Mutating a nanobody against the ribonuclease P protein

The target is the protein component of ribonuclease P from Bacteroidota, part of the enzyme that trims precursor tRNAs. The binding site spans an early helix, the strand after it, a neighboring strand and the C-terminal helix.

Target sequence: MGHTFTKAERLTSKKTIDALFELGTSFAIKPLRIIWLESKLTSSYPVQVVIVVPKKNISRAVDRNLIKRRLREAYRKNKDLLYEYLLKTKKQYAIAILFTGTEPLAYKEVEAKIILSLQRLIKENEKAGR

Starting nanobody: ELQLVESGGGLVQAGGSLTVSCAASGFDISDVDVGWSRQAPGKERELVAMIKRDGRIKYADTVEGRFTISRDNAKNTLYLQMNSLKPEDTAMYYCVAKFLIDDSDEDESRSYWGQGTQVTVSG

The predicted pose of the binder on its target:
């Protein structure tokens, strides 16, 4: 059973997505780019996330779906690191996880990059909160 | 030290007009992407308008045709002229500046925010 990743944790609001991409702070843990923005969300979860695998980078839909599935699974398994931090600060975040590579990545490598990205996100928030 | 200071908010009747401004210091406003966001209590943060550093302008669909973003580089100041105001435009309006951290790598950026100015549209 493990960790869940519900529809309420998915970022689907067009207004929030537009704000995220235009106004958000970003960093890279290649082949990932993370964009984040503090925002009230339409749910009680501390985060809503959108996962993007651009067609210009990965032309085959089957490969894009594979990468998305691996990213969702890695996030689902590891998100509690970020949730524990955010619940203490009472902040909510919109997050985009962009795949910027040109070929699929093995699950173990995807998970390593997700963990590094979540750790970096916490570090960035500690600096912003000072 | 980077600073963004908004002003010009207030109470206005529906159908009225208001201009808010953002004085920037510590950087040249022409070197970065600058714009406005808004947030009502308990609501999502919303993009309002952006001027990209290359001069391109983007408006949210909800304000296009009614709001005009502009900047005065000599005064290092960003403006938002709001016309035909509606009650749903009521929000705290925030100035934002978005910097690229590494000019050779557009993957990293940092956004700085002002404290906001309240716009309230009644009627």
């Amino acid at each position: 059973m493990g960790h869940t990743f519900t529809k309420a944790e998915r970022l689907t609001s067009k207004k929030t997505i537009d704000a995220l991409f235009e106004l958000g702070t970003s960093f890279a843990i290649k082949p990932l780019r993370i964009i984040w923005l503090e925002s009230k969300l339409t749910s009680s979860y501390p985060v809503q996330v959108v996962i993007v695998v651009p067609k210009k980078n990965i032309s085959r839909a089957v490969d894009r779906n594979l990468i998305k599935r691996r990213l969702r699974e890695a996030y689902r398994k590891n998100k509690d690191l970020l949730y524990e931090y955010l619940l203490k600060t009472k902040k909510q975040y919109a997050i985009a996880i962009l795949f910027t590579g040109t070929e699929p990545l093995a699950y173990k490598e995807v998970e390593a990059k997700i963990i590094l990205s979540l750790q970096r996100l916490i570090k960035e928030n500690e600096k912003a909160g000072r | 030290e980077l600073q963004l200071v908004e002003s010009g908010g207030g109470l206005v009747q529906a159908g009225g007009s208001l201009t808010v401004s953002c004085a920037a210091s510590g950087f040249d406003i022409s070197d970065v992407d600058v714009g406005w966001s808004r947030q009502a209590p308990g609501k999502e943060r919303e993009l309002v308008a952006m001027i990209k550093r290359d001069g391109r302008i983007k408006y949210a669909d909800t304000v296009e045709g009614r709001f005009t973003i502009s900047r005065d580089n000599a005064k290092n100041t960003l403006y938002l002229q709001m016309n035909s105001l509606k009650p749903e435009d009521t929000a705290m309006y925030y100035c934002v500046a978005k910097f690229l951290i590494d000019d050779s790598d557009e993957d990293e950026s940092r956004s700085y925010w002002g404290q906001g100015t309240q716009v309230t549209v009644s009627g």

Residues are numbered sequentially along each chain, not by an antibody scheme. Every structure and binding effect here is a model's plausible estimate, and nothing has been measured.

At the start, the binder's CDR3 loop runs along target residues T25 to A28. Binder residues L47, M50 and W113 gather around target L23, while K52 and K58 in CDR2 form salt bridges with target E22. Mutations are always in the binder, and each design is built from and compared with the best so far, the incumbent.

What happens with E108->M and S111->H in CDR3?

Prediction: The calculation strongly disfavors this design. Binder E108 lies against target F27, hydrogen-bonds to the A28 backbone and forms a salt bridge with R120, while binder S111 hydrogen-bonds to target L23 and T25. Methionine cannot replace those polar contacts and histidine may be too bulky, but the model cannot place the mutant reliably.

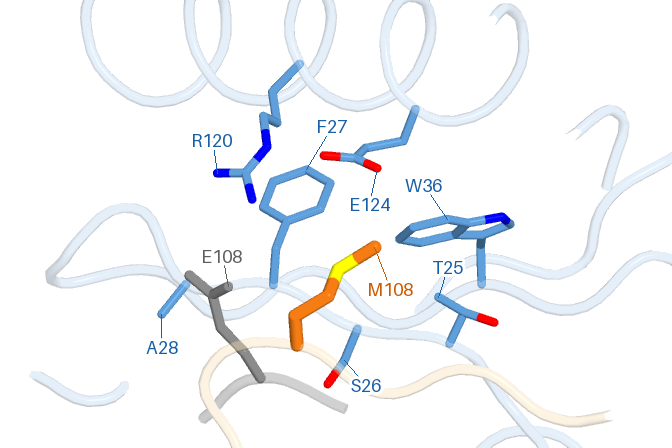
E108->M near target F27, A28 and R120, with the old side chain gray, the new one orange and target residues blue. Here and below, any dashes link polar atoms that lie close in one sampled model; the description keeps to bonds found in a majority of the models.

How about two charge reversals, K98->E and D107->K?

Prediction: This design scores far below the incumbent. Binder K98 donates hydrogen bonds to the backbone of target F21 and E22, which glutamate cannot do, and a lysine at 107 would sit beside the target's positive R33. Either could hurt, though no dependable binding geometry emerges.

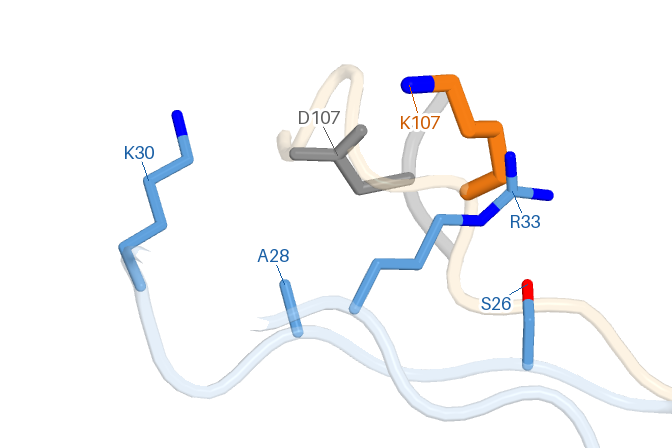
D107->K laid onto the earlier pose, near target K30 and R33.

What do I101->Y and D107->T do?

Prediction: They are expected to improve binding, and this becomes the incumbent. Binder T107 keeps a backbone hydrogen bond to target S26 but gives up aspartate's contacts with A28 and R33. Position 101 has no steady contact either way. Elsewhere, binder E46 leaves target K15, and binder S109 gains a hydrogen bond to the target S26 backbone, perhaps reflecting a better-seated loop.

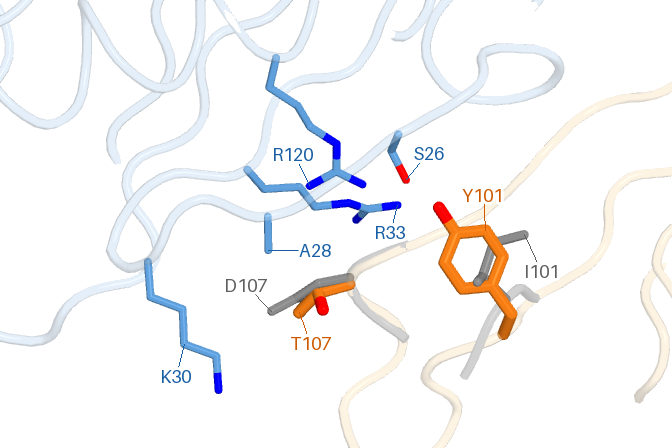
D107->T and I101->Y with target S26, R33 and R120.

How does the interface respond to R110->W and S111->M?

Prediction: By the model, this design is much less likely to bind. It removes binder R110's salt bridge to target E124 and the serine hydroxyl that reaches the target L23 backbone. The mutant's placement is uncertain, so the two effects cannot be separated.

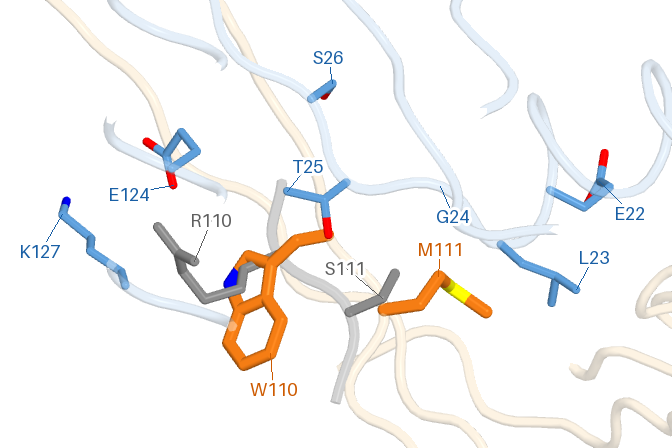
R110->W and S111->M laid onto the earlier pose, near target L23, T25 and E124.

What about E106->G with R110->F?

Prediction: The pair is predicted to impair binding. Binder E106 only grazes target R33, and glycine makes no lasting contact. The nanobody docks differently, with its F110 against target F21, V52, P54 and L98. That hydrophobic patch suits phenylalanine, but apparently does not compensate for losing the original arrangement.

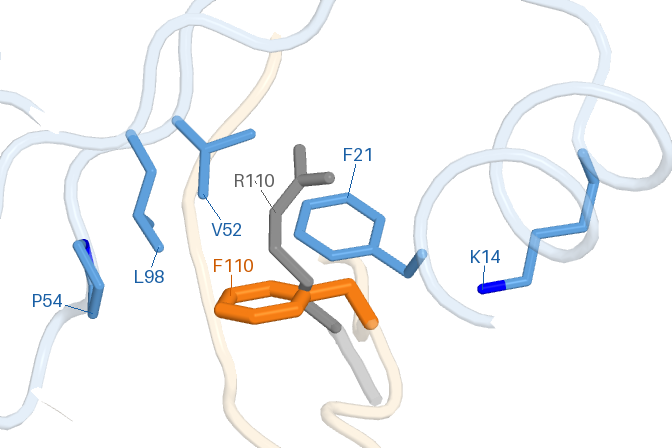
R110->F near target F21, V52, P54 and L98, with the old binder laid onto the new pose.

What comes of L100->F and S104->G in CDR3?

Prediction: The calculation favors them, and both carry forward. Neither position touches the target steadily before or after, so their contacts do not explain the gain. A change in loop shape is one possibility.

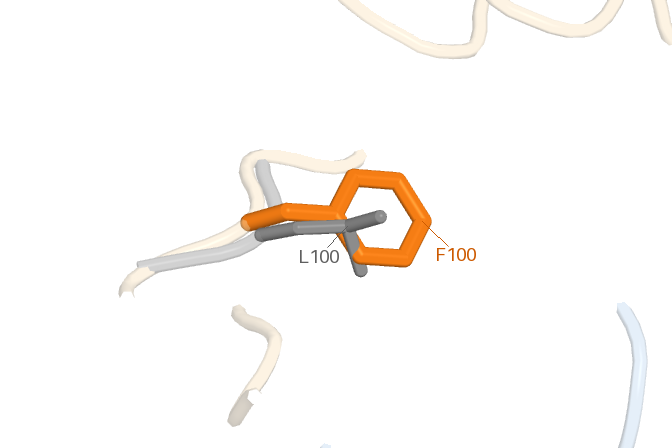
L100->F, with no target residue close enough to draw.

How do E108->V and S109->N fare?

Prediction: Modelled binding is greatly diminished. Binder V108 merely brushes target S26, F27 and R120, losing glutamate's hydrogen bond and salt bridge. Binder N109 retains the backbone pairing with target S26 but loses serine's side-chain bond to that backbone, and binder M50 slips off target L23. The loop's hold on the strand probably loosens.

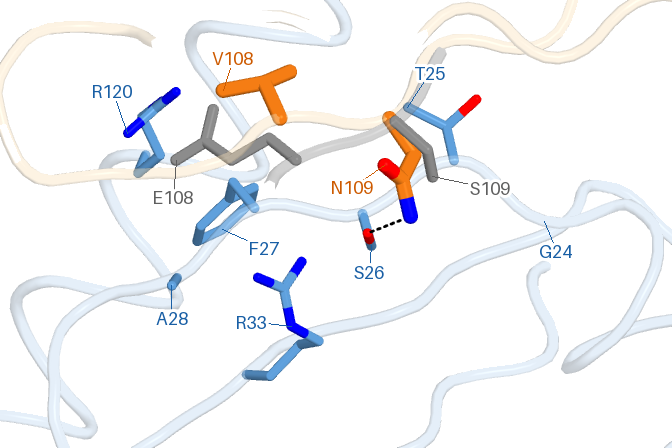
S109->N and E108->V with target S26, F27 and R120.

What if the mutations are E108->I and R110->N?

Prediction: The design falls far below the incumbent, with no trustworthy pose. These binder positions previously paired with target R120 and E124, respectively. Neutralizing both plausibly releases CDR3 from the C-terminal helix.

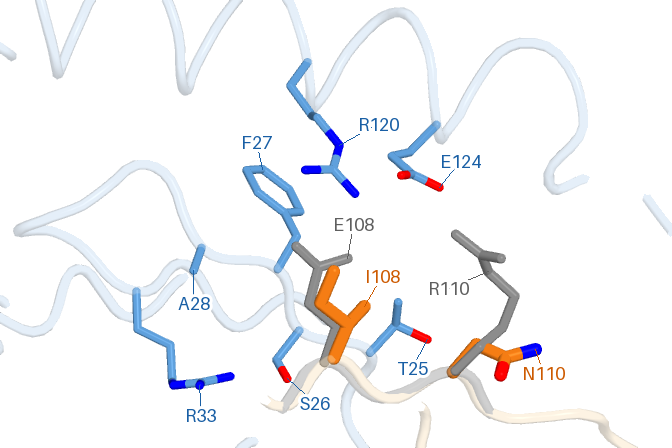
E108->I and R110->N laid onto the earlier pose, near target F27, R120 and E124.

What follows from E106->L together with the reversion T107->D?

Prediction: The pair is strongly disfavored by the calculation. In the current incumbent, binder E106 rests against target A28 and K30 and forms a salt bridge with R33, whereas leucine makes no steady contact. Binder D107 trades threonine's backbone bond to target R33 for a salt bridge, and binder E108 loses its hydrogen bond to target A28. The loop may have shifted unfavorably.

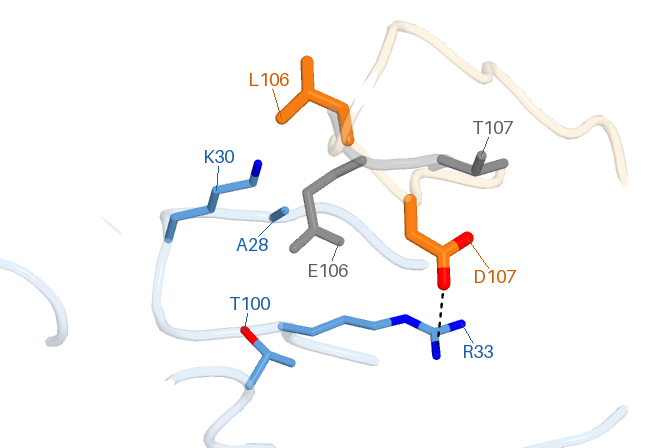
T107->D and E106->L with target A28, K30 and R33.

And D103->E with E108->N?

Prediction: These mutations are predicted to boost binding, giving a new incumbent. Binder N108 preserves the contacts with target F27 and the A28 backbone and adds a hydrogen bond to R33. Its position loses the salt bridge to target R120, but binder E103 now supplies one where aspartate had no steady contact. The mutations appear to complement each other.

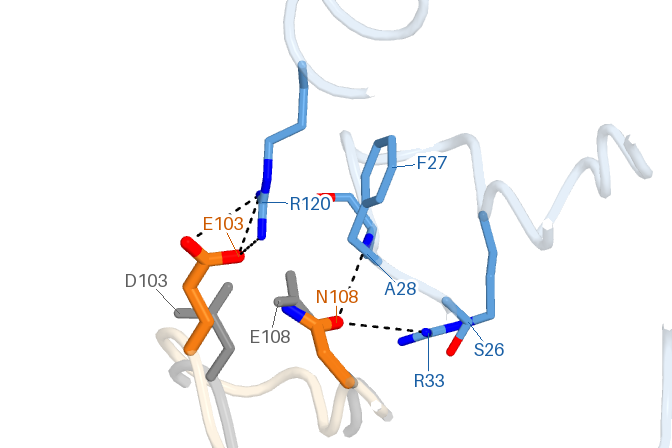
E108->N and D103->E with target F27, A28, R33 and R120.

What is the effect of E106->V and R110->Y?

Prediction: Binding becomes far less likely in the model, which finds no convincing placement. Binder E106 now has salt bridges to target K30 and R33, and binder R110 has its bridge to target E124. Neither uncharged replacement can maintain these.

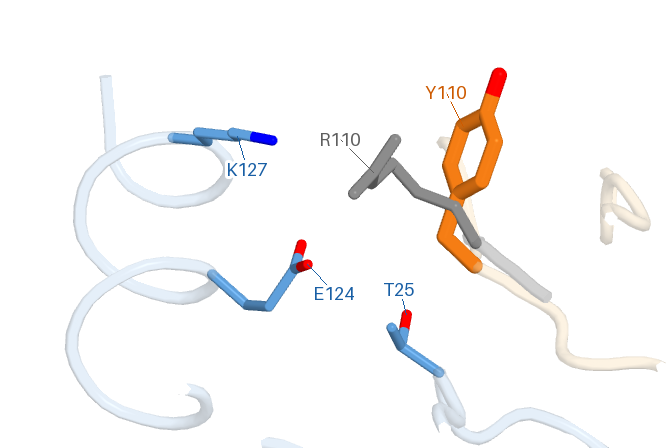
R110->Y laid onto the earlier pose, near target E124 and K127.

How do E106->L and R110->T compare with the incumbent?

Prediction: They score far below it. The same charges disappear, and the complex is again poorly defined. Threonine is small, so excess bulk at binder position 110 seems an unlikely explanation.

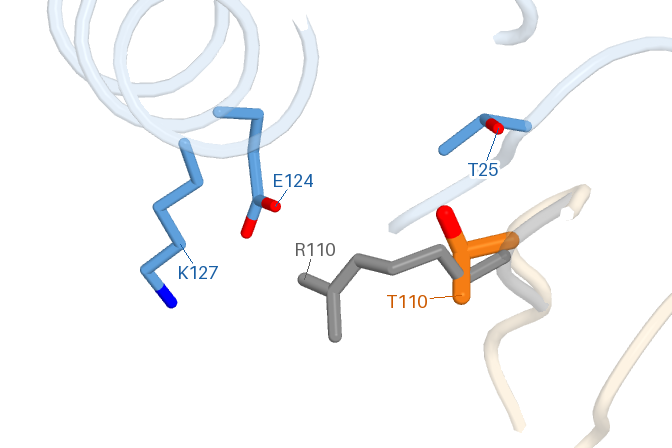
R110->T laid onto the earlier pose, near target E124 and K127.

What about the conservative pair V96->I and E103->D?

Prediction: The calculation disfavors it. Binder I96 settles against target L23, which valine only skims, and binder D103 keeps the salt bridge to target R120. These contacts leave the decline unexplained.

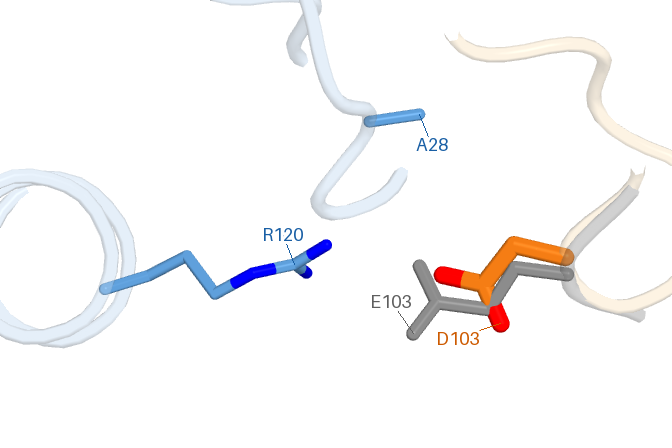
E103->D with target A28 and R120.

Where do K98->N and S109->Y lead?

Prediction: They are expected to impair binding severely. Binder N98 still hydrogen-bonds to the target E22 backbone. Binder Y109 keeps its backbone pairing with target S26, but serine's side-chain hydrogen bonds vanish. That loss is a likely cause, although removing lysine's charge could also matter.

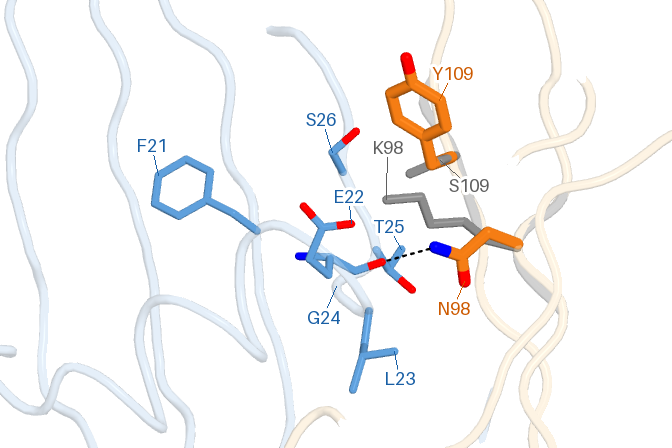
S109->Y and K98->N with target E22 and S26.

What happens with D105->G and E106->L?

Prediction: Computed binding is essentially unchanged, and the incumbent stays. The binder loses D105's salt bridge to target K30 and E106's bridges to target K30 and R33, while leucine still lies against target A28 and K30. These charge pairs seem to add little, perhaps because water competes for them.

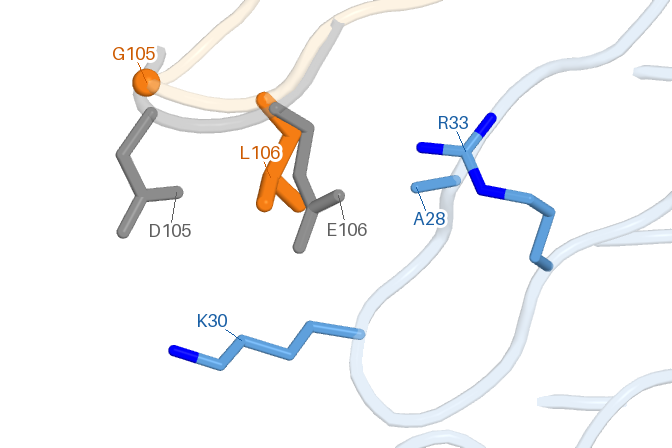
E106->L and D105->G with target A28, K30 and R33.

What does V32->T in CDR1 do alongside E106->L?

Prediction: The design scores about level with the incumbent and is not kept. Binder position 32 has no steady target contact in either form. Leucine again preserves the packing against target A28 and K30 without the salt bridges.

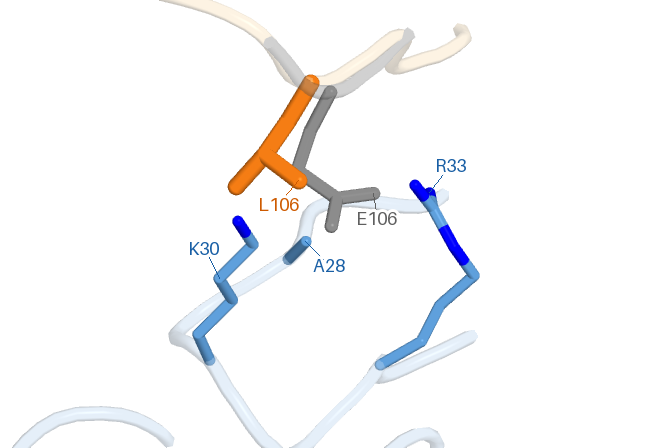
E106->L with target A28, K30 and R33.

And V34->A in CDR1 with E106->L?

Prediction: The calculation has no real preference, so the incumbent remains. Neither residue at binder position 34 engages the target, and leucine keeps the same packing. On this background, a charge at binder position 106 looks dispensable.

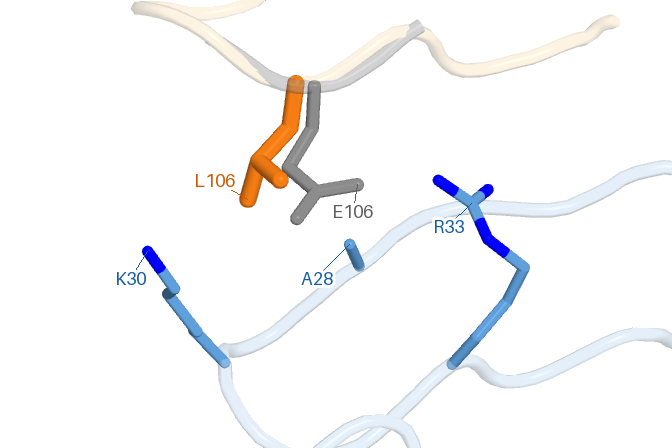
E106->L beside target A28, K30 and R33.

How does I29->L in CDR1 fare with R110->T?

Prediction: The pair is predicted to diminish binding sharply. Binder position 29 makes no steady contact before or after. The salt bridge to target E124 is gone, with binder T110 instead touching target I17 and F21 and hydrogen-bonding to D18. Binder L47 also loses target A19. Every design lacking R110 scores lower, which implicates the arginine, although it is never mutated alone.

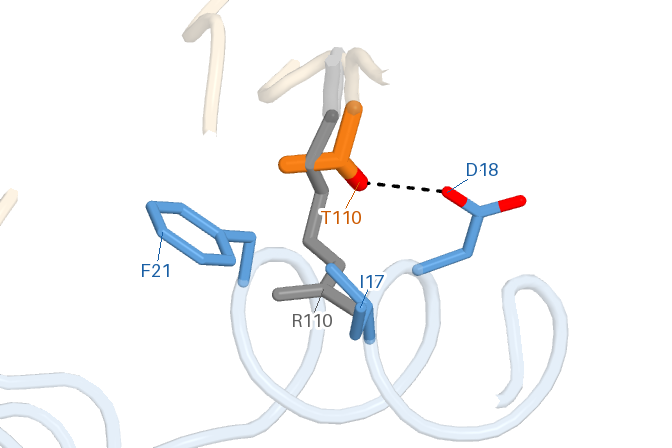
R110->T near target I17, D18 and F21, with the old binder laid onto the new pose.

The best design carries L100->F, I101->Y, D103->E, S104->G, D107->T and E108->N. It scores far above the starting nanobody, and the model is confident in its interface.

Final sequence: ELQLVESGGGLVQAGGSLTVSCAASGFDISDVDVGWSRQAPGKERELVAMIKRDGRIKYADTVEGRFTISRDNAKNTLYLQMNSLKPEDTAMYYCVAKFFYDEGDETNSRSYWGQGTQVTVSG

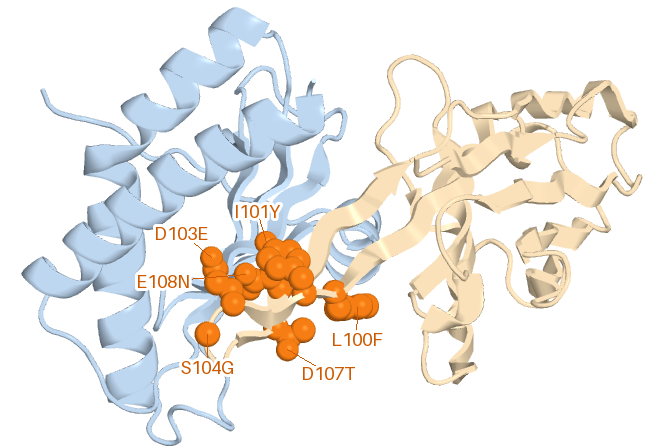
The final complex, with the target pale blue, the binder pale orange and side chains that differ from the start as orange spheres.

The predictions favor a CDR3 that follows the target's S26 to A28 strand with compact polar side chains. Binder S109 bonds to target S26 through both backbone and hydroxyl, and binder S111 bonds to target L23 and T25. Binder position 108 suits a residue such as asparagine that can lie against target F27 while hydrogen-bonding to A28.

At the C-terminal helix, they favor complementary charges: binder R110 for target E124, and an acid for target R120, finally supplied by binder E103 with a hydrogen bond from Y101 alongside. The best design also retains binder K98 at the target E22 backbone, the CDR2 lysines beside that glutamate and the hydrophobic cluster around target L23, although the last two features go untested. Binder positions 105 and 106 appear to tolerate losing their charges in the final loop.

The changes to avoid, judging from paired mutations, are replacing binder R110, enlarging the serines at 109 and 111, putting a hydrophobic residue at 108 and removing the positive charge at 98.